# Nanobody substitutions against a homing endonuclease zinc-binding loop region

The target is the zinc-binding loop region of a homing endonuclease domain-containing protein from *Branchiostoma floridae*.

Target sequence: MAAFYRQRPSNVQEASLRYRIVTKTFVSAEGCIIWKGARTRKGYGKMKVTSGGREETLSPHRLLYFLDSGLDNLDPTMQVSHLCHEKRCVNLAHLSLEQNVVNQQRKNCFAEKHCMGHPQHPDCIIIH

Starting nanobody, numbered sequentially along the chain: QVKLQESGGGLVQPGESLTLSCAVSVRDFSEALLGWYRQAPGKQREMVASITGDGGTDYLDSVKGRFTVSRDNTKNTVKLQMNSLKPEDTAIYYCNAIVYENGRLTAYWGQGTQVTVSS

All structures and effects on binding were computed rather than measured, with each outcome reflecting a model's assessment of the predicted interface.

## CDR2 at the target's helix and K36 loop

The first variant carried T52D in the binder's CDR2, where the threonine had packed against the target's helical T23. The substitution was expected to lower affinity sharply, and the starting sequence remained the best design so far. The model could not place the variant reliably, perhaps because a carboxylate is costly to bury without a charged partner.

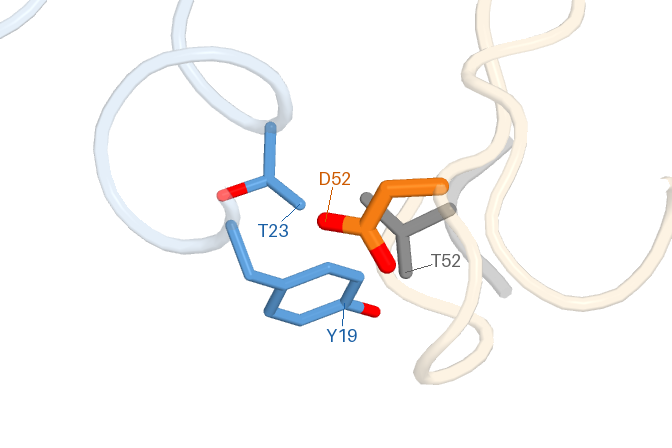
T52D overlaid on the earlier pose near target Y19 and T23, with the old side chain gray, the new one orange and target residues blue. The close-ups each come from a single predicted structure, whose polar contacts are dashed; the discussion ignores those that don't recur across predictions.

D58Y replaced a CDR2 aspartate that formed a salt bridge with K36 in a target loop. Against the best design so far, predicted binding was much weaker. No dependable pose emerged, so the effects of losing the charge and adding a bulky ring could not be separated.

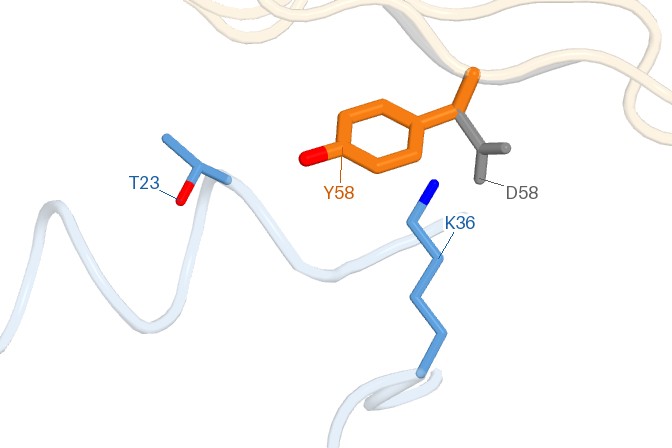
D58Y overlaid on the earlier pose near target T23 and K36.

D54I changed the CDR2 residue that hydrogen-bonded to target Y19. Relative to the best design so far, this variant was predicted to bind far worse. Its position on the target was uncertain, but an isoleucine side chain cannot accept a hydrogen bond, which may explain the loss.

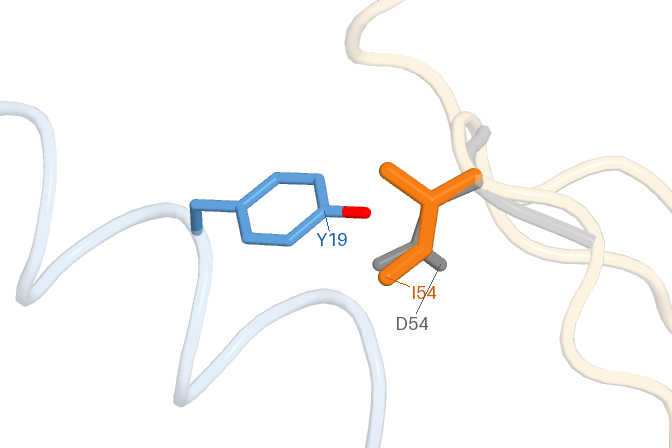
D54I beside target Y19.

## CDR1 against the target's V22

L33V shortened a CDR1 leucine that rested on V22 in the target helix. Predicted affinity fell steeply. The complex was poorly defined, possibly because valine lacked the reach to cover V22.

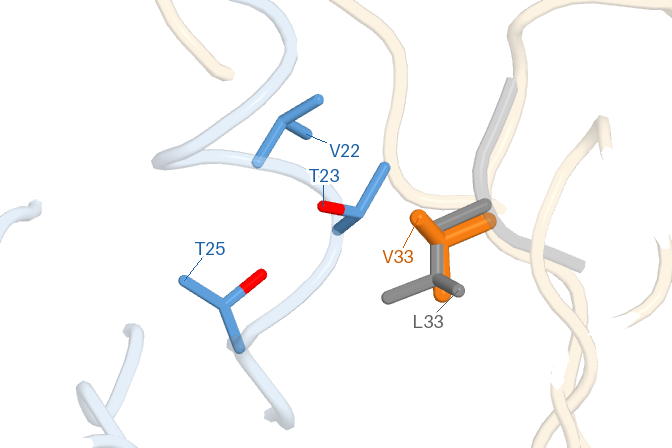
L33V with target V22, T23 and T25.

L33R exchanged the same leucine, and its contact with target V22, for a long, charged side chain. The computed verdict was that binding worsened greatly. Again there was no settled pose. Together, the two variants suggested that this site needs both the length and the nonpolar surface of leucine.

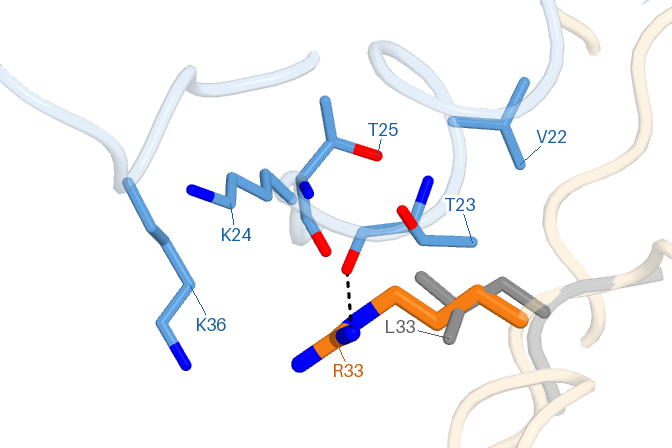
L33R with target V22, T23, K24, T25 and K36.

## CDR3 and CDR2 along the helix and strand

N96R altered a CDR3 asparagine that only grazed V27 on a target strand. It was expected to reduce affinity severely. The model found no convincing placement, and so faint an original contact did not explain the drop, though arginine may have been too large for the space.

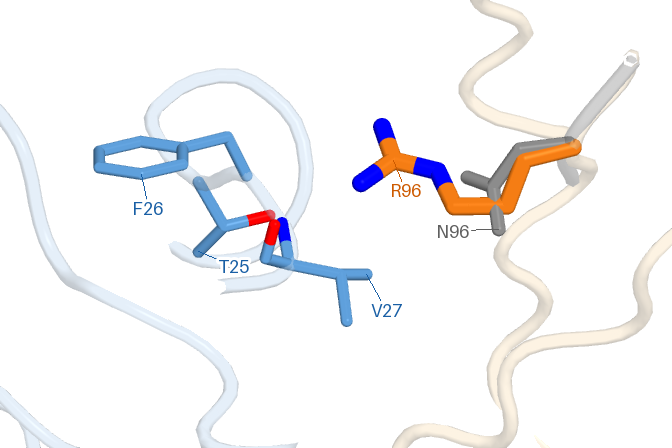
N96R overlaid on the earlier pose near target T25, F26 and V27.

The next variant combined D58Q and Y100F. Binder D58 had paired with target K36, while Y100 in CDR3 had hydrogen-bonded to the backbone of target R18 and packed against R18, V22 and L64. Compared with the best design so far, modelled binding was far weaker, and the pose was unreliable. A charge and a hydroxyl had been removed together, so neither could be singled out.

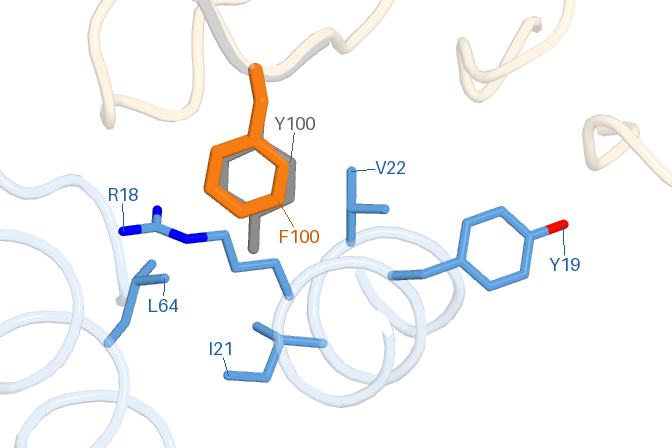
Y100F with target R18, Y19, I21, V22 and L64.

T52Q was paired with R104F in CDR3, replacing residues that lay against target T23 and L92, respectively. Relative to the best design so far, the pair was predicted to bind much less well. No trustworthy complex was obtained. Glutamine might have crowded T23, but the phenylalanine could equally have been responsible.

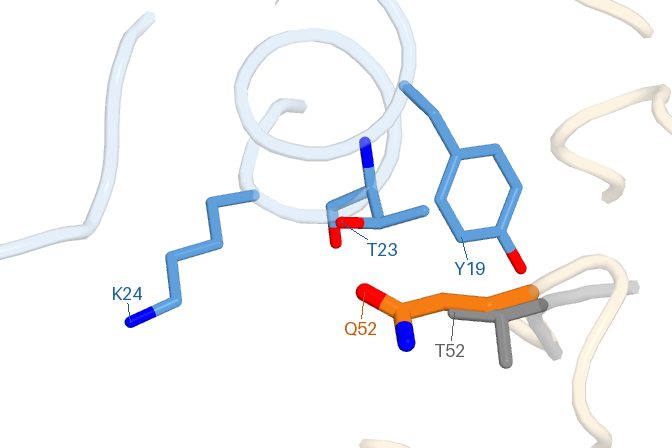
T52Q overlaid on the earlier pose near target Y19, T23 and K24.

D58T put a small, neutral residue in place of the binder's partner for target K36. Predicted affinity dropped heavily, and the binding arrangement was unresolved. Bulk alone was therefore an unlikely explanation at position 58, and the salt bridge may have helped to steady the starting design.

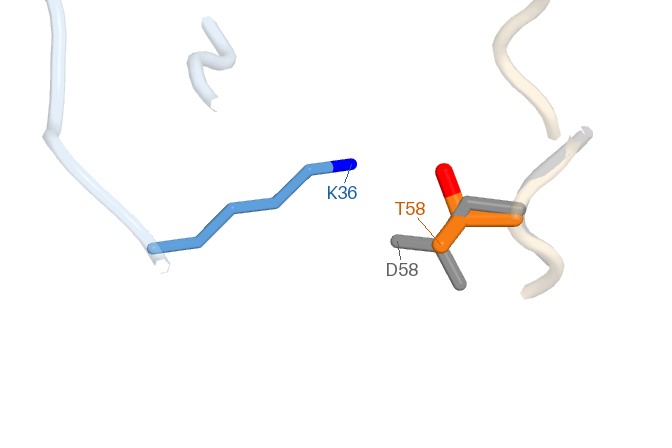
D58T overlaid on the earlier pose near target K36.

D54F offered an aromatic ring in place of the aspartate hydrogen-bonded to target Y19. In the model, binding deteriorated greatly. The phenylalanine did pack against Y19, but this apparently could not make up for the lost polar interaction, in agreement with D54I.

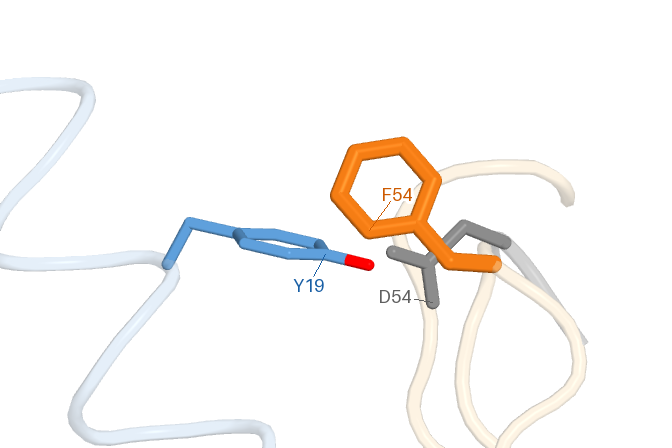
D54F beside target Y19.

Y100W enlarged the binder ring that touched target R18, V22 and L64 and hydrogen-bonded to the R18 backbone. It was expected to lower affinity, though less drastically than the preceding substitutions. Tryptophan kept the packing on R18 and L64 but lost both V22 and the hydrogen bond, suggesting that tyrosine's shape and hydroxyl suited the site better.

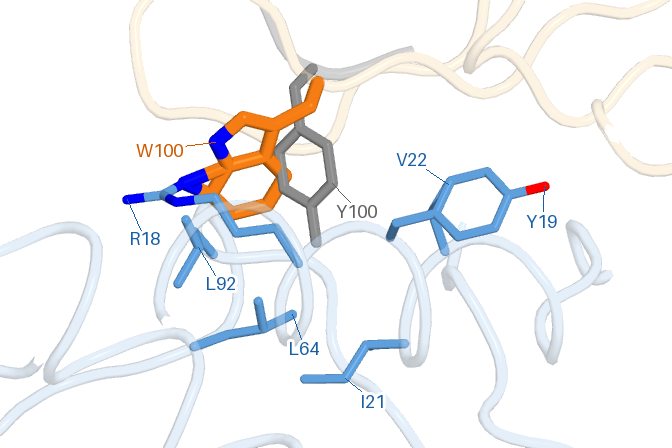
Y100W with target R18, Y19, I21, V22, L64 and L92.

I98M changed a CDR3 residue nestled against target V22, F26 and V27, where helix meets strand. Against the best design so far, still the starting sequence, predicted binding was far weaker. The variant had no well-defined pose. Methionine is also nonpolar, so the site may depend on isoleucine's branched, less flexible shape.

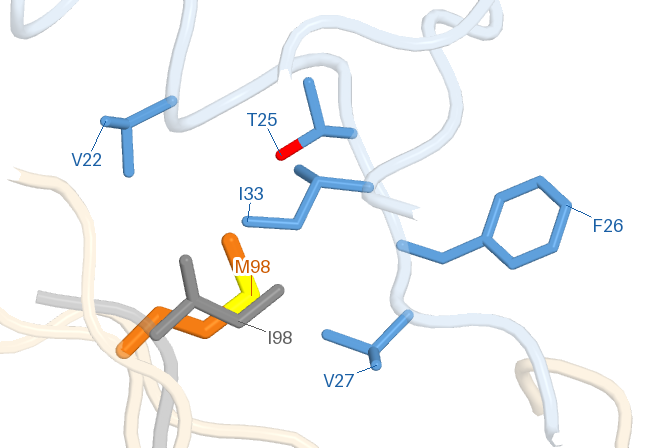
I98M with target V22, T25, F26, V27 and I33.

## CDR1 and CDR2 around the target's Y19

E31W replaced a CDR1 glutamate that made only glancing contact with target Y19 and V22. Relative to the best design so far, the variant was predicted to bind better, and it was carried forward. The tryptophan lay against target A15, R18 and Y19, its broad ring likely covering helix surface that glutamate had left unused. Elsewhere, binder L33 gained packing on target T25, and binder R104 formed a hydrogen bond to the backbone of target L92.

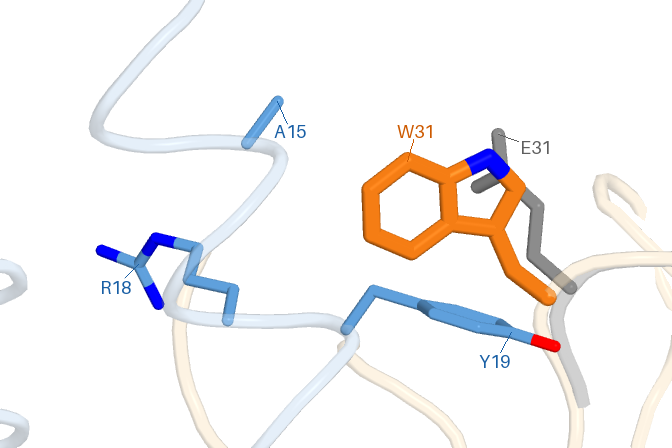
E31W with target A15, R18 and Y19.

W31E and T52N were then introduced together, reverting the tryptophan that covered target A15, R18 and Y19 and replacing the threonine against target T23. Predicted affinity went down sharply, and W31 and T52 were retained. The pose was uncertain. Because the variant amounted to the starting sequence with T52N, the loss of a well-defined complex pointed to asparagine fitting poorly against T23.

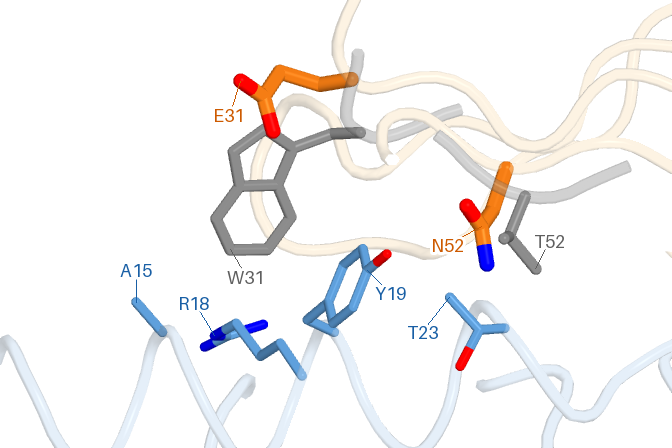
W31E and T52N with target A15, R18, Y19 and T23.

## CDR3 and CDR2 near the target's I33, L92 and K36

T106V swapped a hydroxyl for a methyl group at a CDR3 position that brushed target I33. The computed verdict was improved binding, and the variant became the best design so far. Valine still made only marginal contact with I33, and the hydrogen bond from binder R104 to target L92 disappeared. The contacts therefore did not account for the gain.

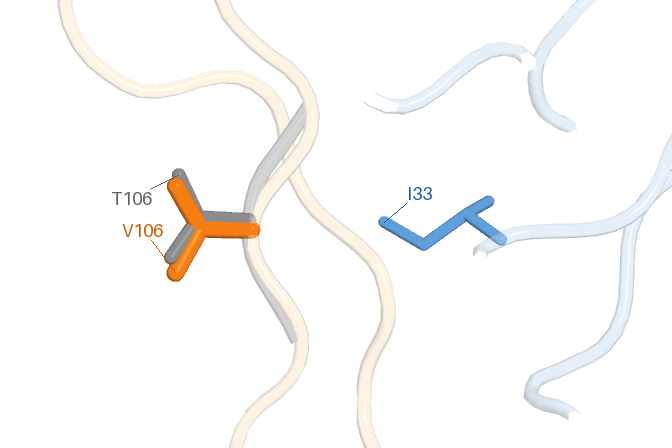
T106V beside target I33.

V99A and R104P came together in CDR3, where V99 had no persistent target contact and R104 packed against target L92. The pair was expected to raise affinity, and both were kept. A99 likewise made no lasting contact, P104 preserved the packing on L92, and binder I98 now reached target I33. Proline may have stiffened the loop, or alanine may have let it settle differently, but neither was tested alone.

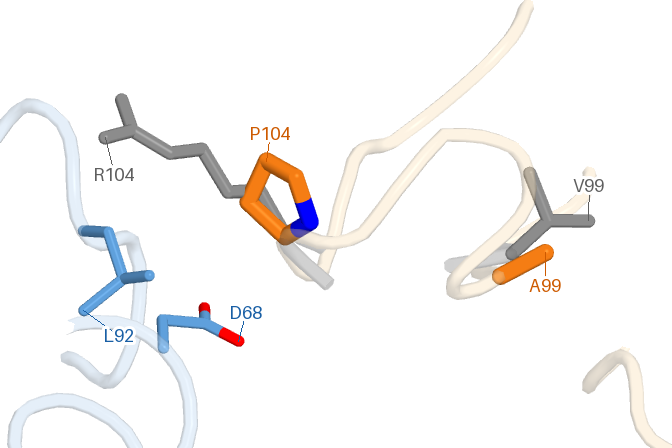
R104P and V99A with target D68 and L92.

D58I replaced the binder's salt-bridging partner for target K36 with a nonpolar residue. Against the best design so far, predicted binding was about equivalent, and D58 was retained. Isoleucine scarcely met K36, so the salt bridge appeared dispensable here. The improved interface may have tolerated a loss that the starting design could not, although isoleucine was never tried in that earlier background.

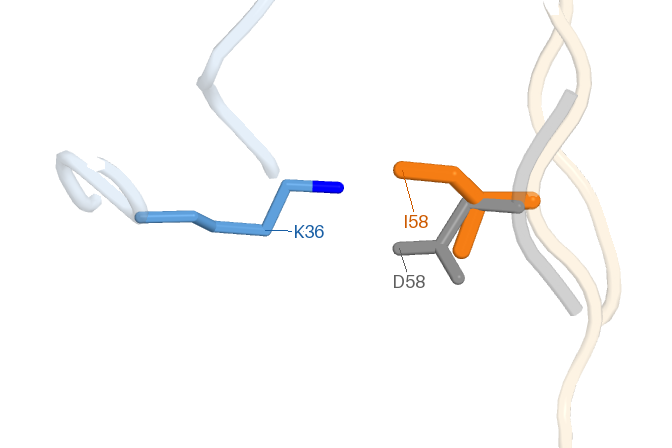
D58I beside target K36.

## What the target wants from a binder

The best design overall carried E31W, V99A, R104P and T106V. It had a confidently modelled interface and was predicted to bind far better than the starting nanobody.

Its sequence: QVKLQESGGGLVQPGESLTLSCAVSVRDFSWALLGWYRQAPGKQREMVASITGDGGTDYLDSVKGRFTVSRDNTKNTVKLQMNSLKPEDTAIYYCNAIAYENGPLVAYWGQGTQVTVSS

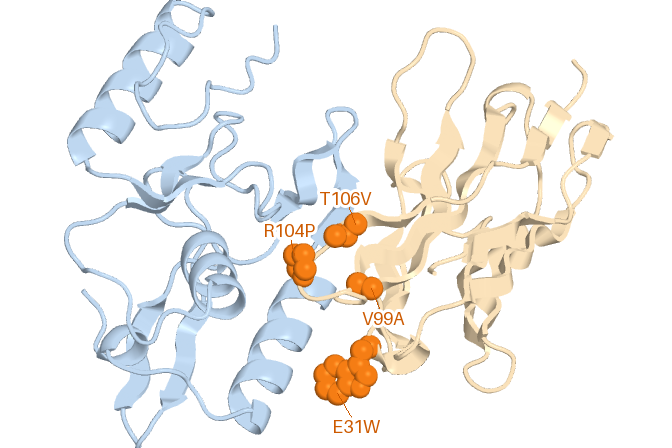
The whole final complex, with the target pale blue, the binder pale orange and side chains that differ from the start as orange spheres.

The predictions favored closely fitted nonpolar side chains around the target's V22 and neighboring strand. Binder L33 covered V22, I98 spanned V22, T25, F26, V27 and I33, and L105 touched V22, I33 and L64. Framework Y37 and W109 packed on target V27, though they and L105 were never varied.

Along the target helix, the predictions favored a large aromatic at binder position 31, which in the final model packed on Y19. They also favored a compact threonine at 52 against T23, a hydrogen-bonding aspartate at 54 for Y19, and tyrosine at 100 to combine packing with a bond to the R18 backbone. In CDR3, valine at 106 was predicted to help, as were A99 and P104 as a pair. Aspartate at 58, facing target K36, was the safest choice, although isoleucine was tolerated in the improved design.

The changes to avoid, on these predictions, were shortening or charging binder L33, trading I98 for a more flexible chain, enlarging Y100, making D54 hydrophobic, putting aspartate or asparagine at 52, and placing arginine at 96.